Researcher: What is the target, and what are we starting from?

Modeller: It is a bacterial DUF4926 domain-containing protein, possibly just one domain of it. Nothing here comes from an assay: the structures and all effects on binding are a model's predictions.

Researcher: Here is the target sequence: MIEELDTVALLIDKPALGLEKGLIGAVVYVHGAHEAFEVEFVDDDGHTFCLETFKPEELLKIHRRAKAA

And the starting nanobody, numbered sequentially along its chain: QVQLVESGGGLVQAGGSLRLSCAASRRTDGIDTMAWFRQAPGKEREFVAKIYWSDGSTTYGDSVKGRFTISRDKGKNTVYLQMDSLKPEDTAVYYCAAYLRYYDDGVLVNEAYWGQGTQVTVSS

Modelled complex:
Amino acid sequence: MIEELDTVALLIDKPALGLEKGLIGAVVYVHGAHEAFEVEFVDDDGHTFCLETFKPEELLKIHRRAKAA
Amino acid sequence: QVQLVESGGGLVQAGGSLRLSCAASRRTDGIDTMAWFRQAPGKEREFVAKIYWSDGSTTYGDSVKGRFTISRDKGKNTVYLQMDSLKPEDTAVYYCAAYLRYYDDGVLVNEAYWGQGTQVTVSS
């Protein structure tokens, strides 16, 4: 279940907004009973910030793996 | 570069009202969305409200729905937050943010800018 401060990946494209499938963002707010999320996105360079509302099916929760030594 | 200047914060009794303003200066073409966030001491920054600049559509955090109203004046590049029925739990520093979307040499660019914040204190 997606919660505030979770890292998420976008599962759909929104080209008019400059958002591509796979873009990584952070959940800044959870609406209602997890019906929608406010998400801030940055690109790999850290330069792009968007604030957009997404439905749960549009996002993938990212789990960090421990790196092998 | 965009500069954001918040104003209108202060001390108010519970049940009272305040109106916050945030004026964007310089490079105001390309504003896509303006938003308010707040942060109380020892807590994470919380989304309060946003307004899409072109059509004026709004989204609110659940804790402020029905009590707060975000609005804009495109001619003044200013966003407002009308806060009614204030509660002590609304006490926080309120931050204005602007999210720009524009083309630079054929490339679509997204940028975010933040104000310095304005204190709102609601006494019981």

Where does it sit?

Modeller: On a face built mostly from strands. There the target offers acidic E38, E40 and E52 among hydrophobic V28, Y29, F49 and L51, with L17 and G18 to one side. The binder covers it with CDR2, CDR3 and framework residues, including F37, F47 and D62.

Researcher: What do N110→R and A112→R do in the binder's CDR3?

Modeller: That candidate scores level with the start, which remains the working design. R110 repeats the asparagine's hydrogen bond to the target's L17 backbone and its contact with F49. Position 112 leaves F49 to lie against T48 and form a salt bridge with E40. The charges match, yet the pair brings no net gain.

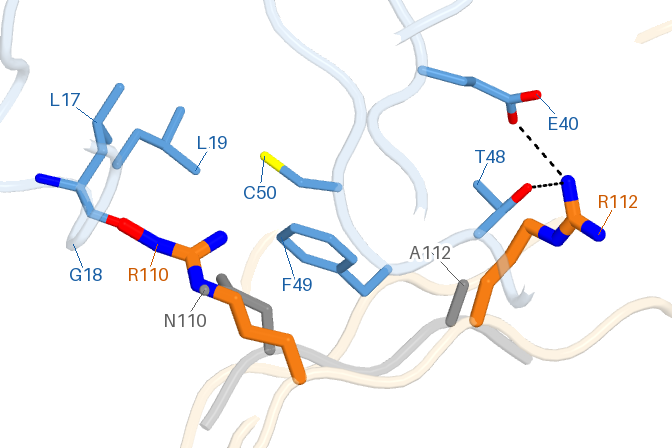
N110→R and A112→R near target L17, E40, T48 and F49, with old side chains gray, new ones orange and target residues blue. Here and below, any dashes link polar atoms that lie close in one sampled model; a bond that most other predictions lack is treated as absent in the text.

Researcher: And N110→R with W53→Y in CDR2?

Modeller: It scores far below the working design, and the model cannot place it reliably. W53 has no lasting target contact, so the contacts offer no explanation. The tryptophan may support its own loop.

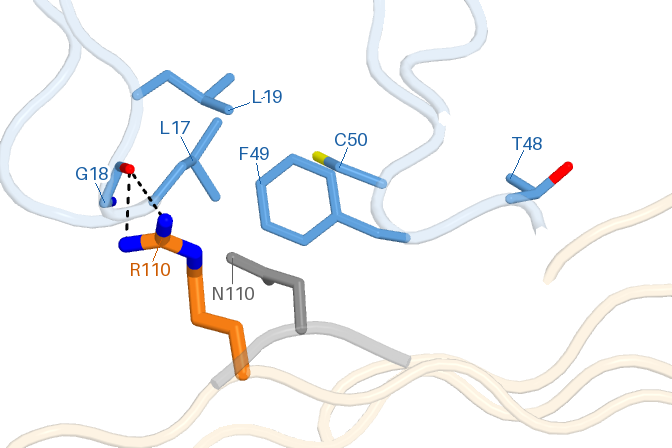
N110→R beside target L17, G18 and F49.

Researcher: How about D32→S in CDR1 and Y99→G in CDR3?

Modeller: Far below, with no dependable pose. The binder's Y99 hydrogen-bonds to the target's E40 and rests on C50 and L51, while D32 makes no regular contact. Glycine removes both ring and hydroxyl, a plausible cause, though the swaps are not separated.

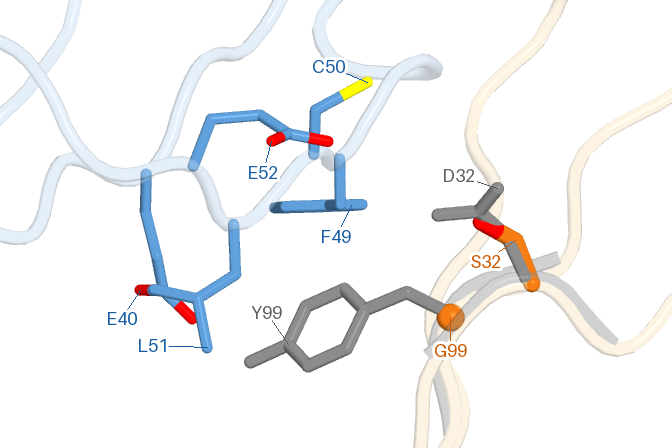
Y99→G and D32→S overlaid on the earlier pose, with target E40, C50 and L51.

Researcher: Suppose we combine Y52→D in CDR2 with R101→S and N110→R in CDR3.

Modeller: The candidate scores far below the working design and has no clear placement. The binder's Y52 hydrogen-bonds to the target's E52, and R101 touches L17 and bonds to its backbone. Shortening both may remove too much support in this setting.

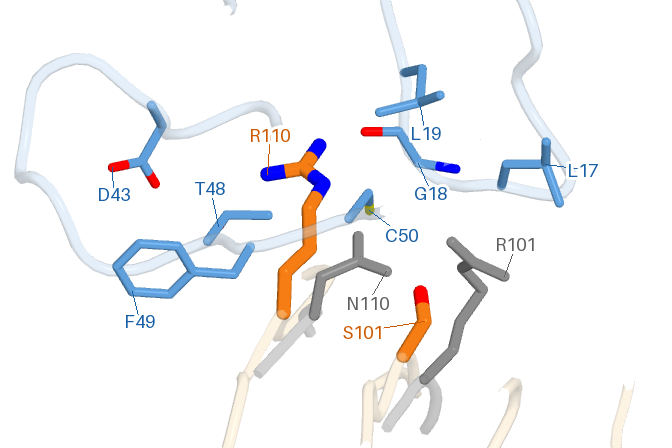
N110→R and R101→S overlaid on the earlier pose, near target L17, G18 and F49.

Researcher: What about R101→S and N110→R with T33→S in CDR1?

Modeller: This too scores far below, its position uncertain. T33 has no stable contact to lose. Serine probably cannot reach the target's L17 as R101 does, but the changes at 33 and 110 could also matter.

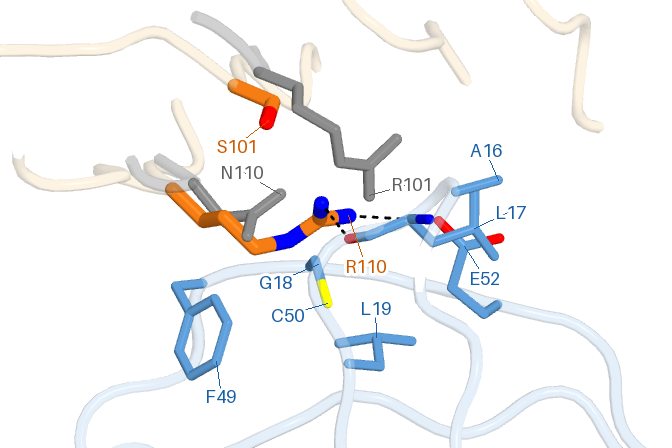
N110→R and R101→S beside target L17, G18 and F49.

Researcher: Do R101→L and L108→E, both in CDR3, change things?

Modeller: They score below the working design, without a trustworthy pose. Leucine's side chain cannot make R101's hydrogen bond to the target's L17. Glutamate replaces a leucine resting on G18 and adds negative charge near an acidic face. Either could hurt.

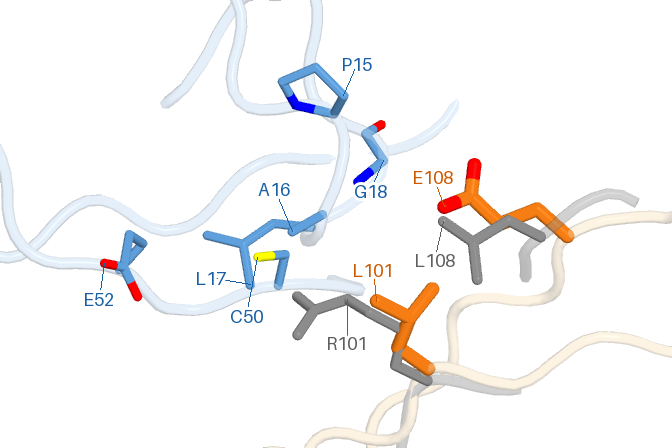
L108→E and R101→L near target L17 and G18.

Researcher: Take D32→S and A35→L in CDR1, plus Y99→F.

Modeller: That scores far below, and no convincing complex emerges. Phenylalanine keeps the ring but lacks the hydroxyl that bonds to the target's E40. The binder's A35 only grazes L51, yet leucine may be too bulky there, so the hydroxyl cannot take all the blame.

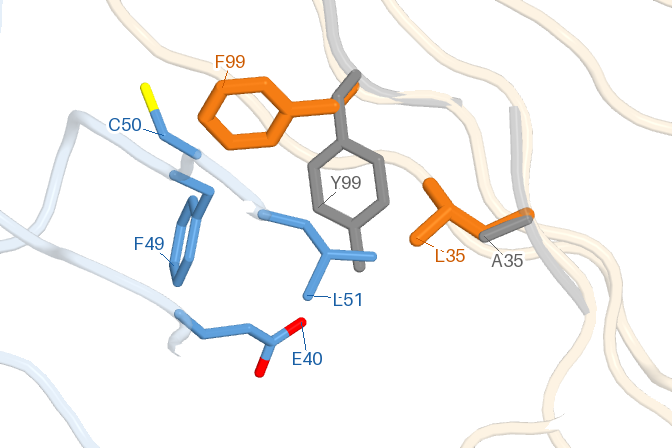
Y99→F and A35→L overlaid on the earlier pose, with target E40 and L51.

Researcher: What happens with Y52→D and A112→R?

Modeller: The candidate scores above the start and becomes the working design. R112 trades the target's F49 for T48 and a salt bridge to E40, which the binder's Y99 now also leans on. D52 gives up the bond to target E52 and finds no lasting partner. Elsewhere, binder E44 leaves target L5, R101 stops packing against L17, and N110 loses its bond to L17. The salt bridge is a tempting explanation, but it also appears in the candidate that merely tied, so neither swap earns sole credit.

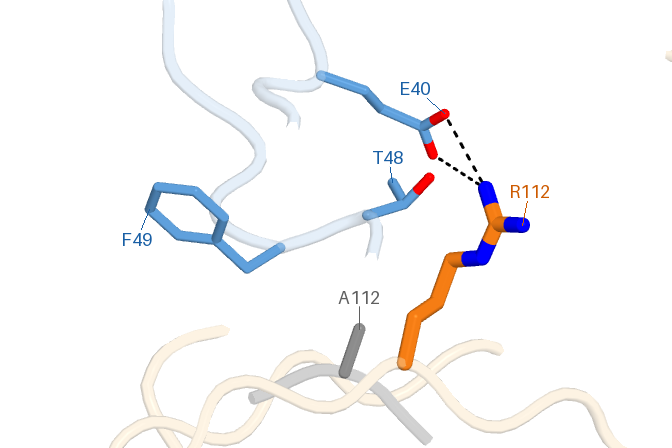
A112→R beside target E40, T48 and F49.

Researcher: On that design, how do D32→M, K50→A in CDR2 and E111→F in CDR3 fare?

Modeller: They score far below it, leaving the pose unresolved. The binder's K50 forms salt bridges with the target's E38 and E52, lies along L51, and hydrogen-bonds to T53 and the L51 backbone. Alanine has neither the charge nor the reach. D32 has no steady partner and E111 just brushes T48, making K50 the likeliest loss.

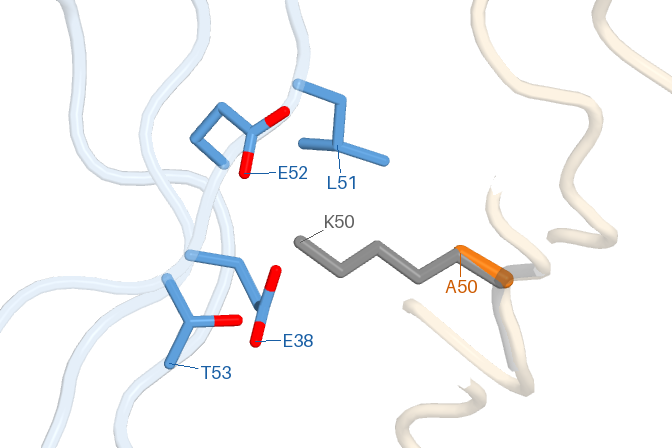
K50→A overlaid on the earlier pose, with target E38, L51, E52 and T53.

Researcher: And A35→F with Y99→W?

Modeller: Far below the working design, with no reliable placement. Y99 already bonds to the target's E40 and fits against F49, C50 and L51, and A35 is also close to L51. Enlarging both may overcrowd that spot.

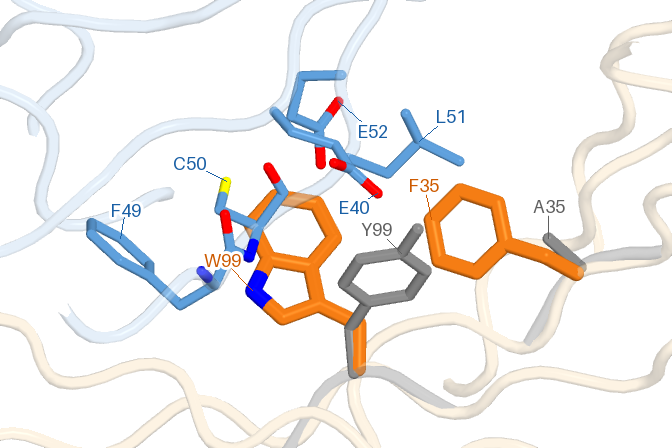
Y99→W and A35→F overlaid on the earlier pose, with target E40, F49 and L51.

Researcher: What of R101→S, V107→I and N110→R, all in CDR3?

Modeller: This candidate scores above the working design and replaces it. S101 gives up the target's L17, G18 and F49, but R110 now hydrogen-bonds to the backbone of L17 and G18 while staying on F49. Arginine's long, donor-rich side chain suits exposed backbone carbonyls, and it seems to inherit R101's role. R112 gains a backbone-to-backbone bond with target T48, binder F37 slips off L51, and I107, like the valine, has no lasting contact. R101→S with N110→R scored far below in earlier combinations lacking R112 and I107, so context appears to matter.

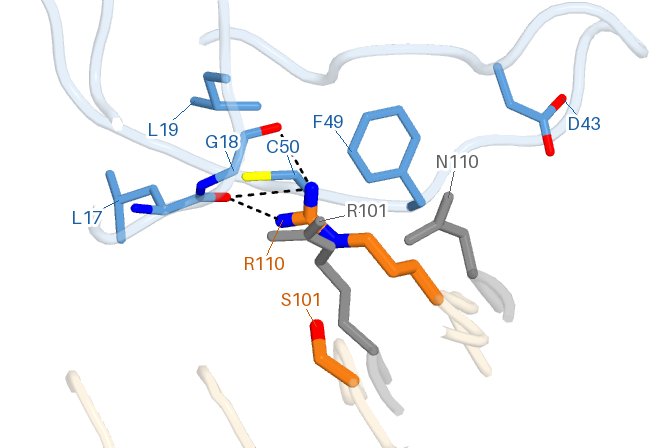
N110→R and R101→S near target L17, G18 and F49.

Researcher: From there, what do T33→A and K50→L give?

Modeller: A candidate scoring far below, in a different pose. K50's salt bridge to the target's E38, bond to T53 and contact with L51 vanish, and L50 settles on L60 and I62 instead. Position 33 shifts from grazing L51 to grazing I62. The lysine may help fix where the binder sits.

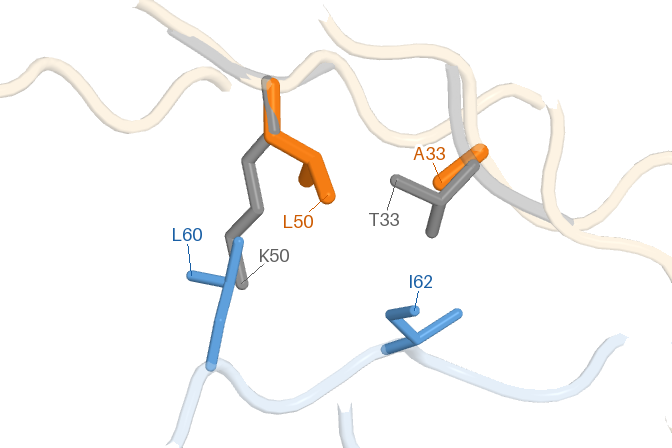
K50→L and T33→A with target L60 and I62, the old binder overlaid on the new pose.

Researcher: How about A35→F with E111→D?

Modeller: It scores far below the working design and cannot be placed with confidence. A35 is only lightly in touch with the target's L51, and E111 with T48 and F49. Every candidate with a larger residue at 35 has dropped, suggesting limited room, though always alongside other swaps.

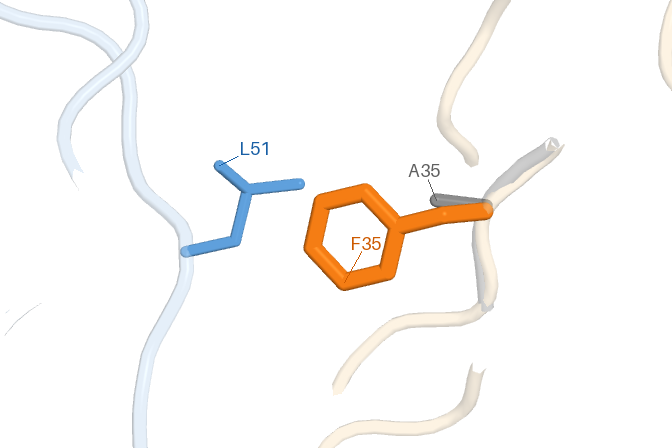
A35→F overlaid on the earlier pose, beside target L51.

Researcher: Consider R110→Y, E111→S and R112→L.

Modeller: Together they score far below, with no settled pose. Both arginines go, and neither replacement is charged. Leucine cannot form a salt bridge with the target's E40, and tyrosine is unlikely to reproduce the bonds to L17 and G18.

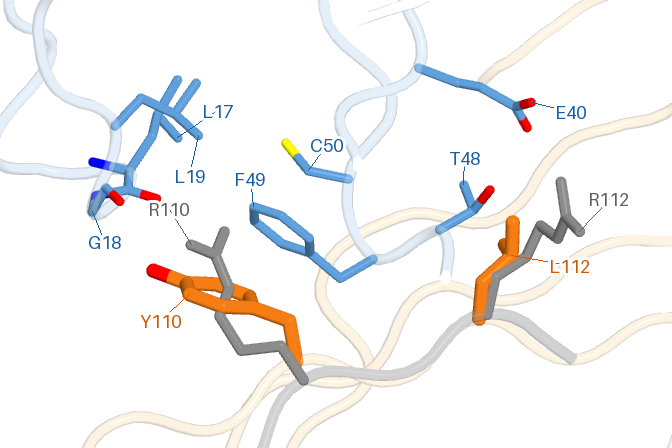
R110→Y and R112→L overlaid on the earlier pose, with target L17, G18, E40 and T48.

Researcher: What if we make E111→K and R112→G?

Modeller: The result scores far below the working design. G112 keeps the backbone bond to the target's T48 but loses the side-chain contact and the E40 salt bridge, while K111 still only skims T48 and F49. The binder's R45 pairs with E40 and F37 regains L51, apparently without compensating. Positive charge one position over seems no substitute for R112.

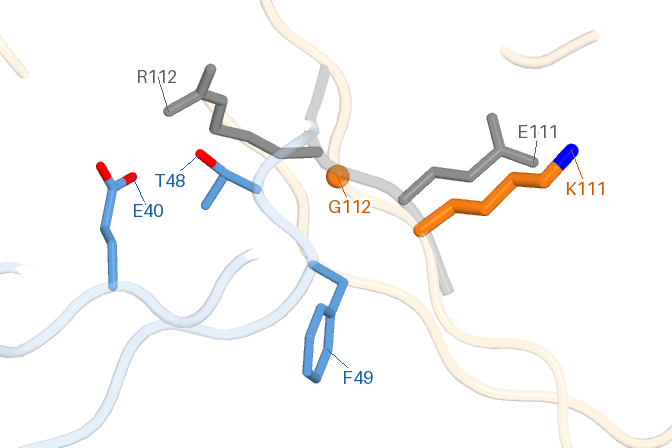
R112→G and E111→K near target E40, T48 and F49.

Researcher: And Y99→W with R112→K?

Modeller: This scores far below as well, although much of the interface survives. W99 still bonds to the target's E40, covers C50 and L51, and adds F49. K112 keeps the E40 salt bridge but loses both the packing and the backbone bond with T48, and R110 lets go of G18. Preserving charge and aromatic character is not enough here, perhaps because the exact shapes position CDR3.

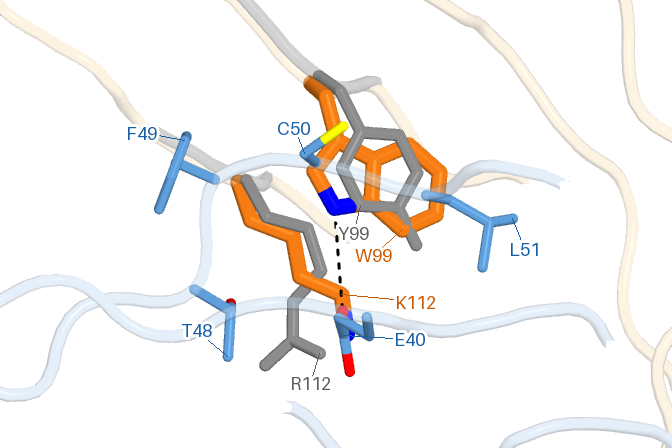
Y99→W and R112→K with target E40, T48, F49 and L51.

Researcher: How do K50→L and T59→N, both in CDR2, compare?

Modeller: They score far below, with the placement in doubt. T59 only brushes the target's H31, E38 and T53. Leucine could in principle touch L51, but cannot pair with E38 or bond to T53, again pointing to the lysine's charged tip.

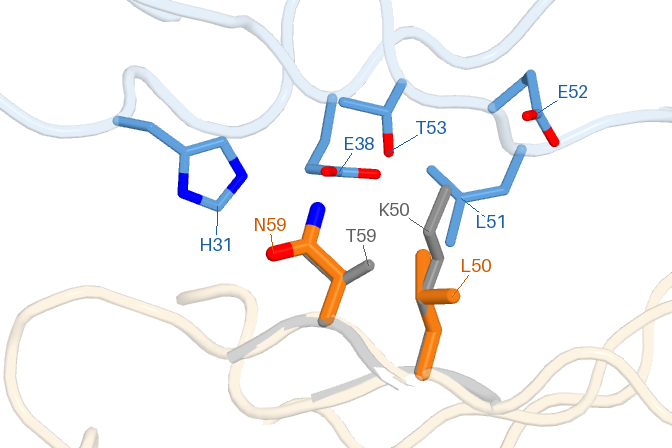
K50→L and T59→N overlaid on the earlier pose, with target H31, E38, L51 and T53.

Researcher: What about T33→N, R110→K and E111→N?

Modeller: That candidate scores below the working design. N33 goes from grazing the target's L51 to bonding with its backbone and with E52, while N111 remains marginal. K110 keeps F49 and the bond to L17, but only rests against G18. Arginine's broader tip may span that backbone better, and the new bonds at 33 do not secure a gain.

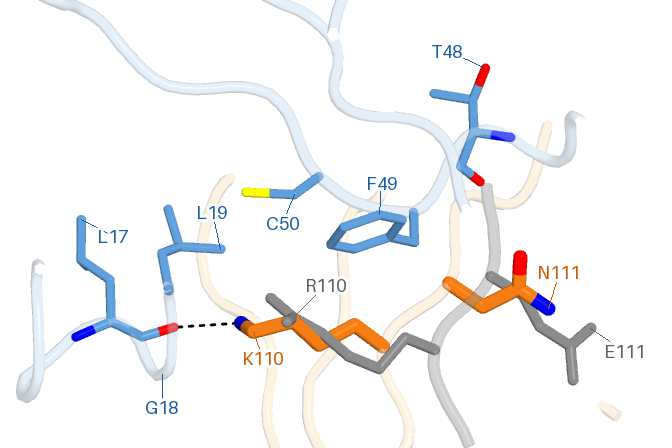
R110→K and E111→N near target L17, G18, T48 and F49.

Researcher: Which design is best overall?

Modeller: The one carrying Y52→D, R101→S, V107→I, N110→R and A112→R. It scores far above the start in predicted binding, and its modelled interface is moderately confident.

Its sequence is: QVQLVESGGGLVQAGGSLRLSCAASRRTDGIDTMAWFRQAPGKEREFVAKIDWSDGSTTYGDSVKGRFTISRDKGKNTVYLQMDSLKPEDTAVYYCAAYLSYYDDGILVRERYWGQGTQVTVSS

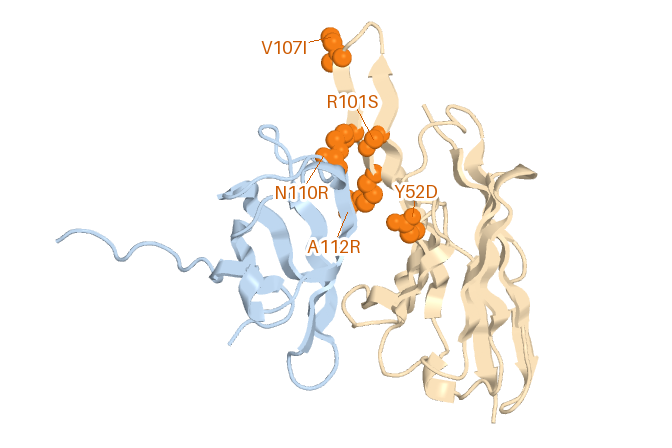
The whole final complex, target pale blue and binder pale orange, with side chains that differ from the start as orange spheres.

Researcher: So what does this target want from a binder?

Modeller: The predictions favor long, positive side chains at particular places: binder K50 for the target's E38 and T53, R112 for E40 and T48, and R110 for the L17 and G18 backbone and for F49. They favor tyrosine at 99, bonding to E40 while covering C50 and L51. In the framework, aromatic F37 and F47 cover the target's V28, Y29 and L51, and D62 bonds with Y29 and G32, though no swap probes these.

They disfavor uncharged residues at 50, bulk at 35, replacing Y99, and substituting even lysine for the arginines at 110 and 112. Every candidate combines swaps, so these preferences are inferences, and an added contact alone is no promise of better predicted binding.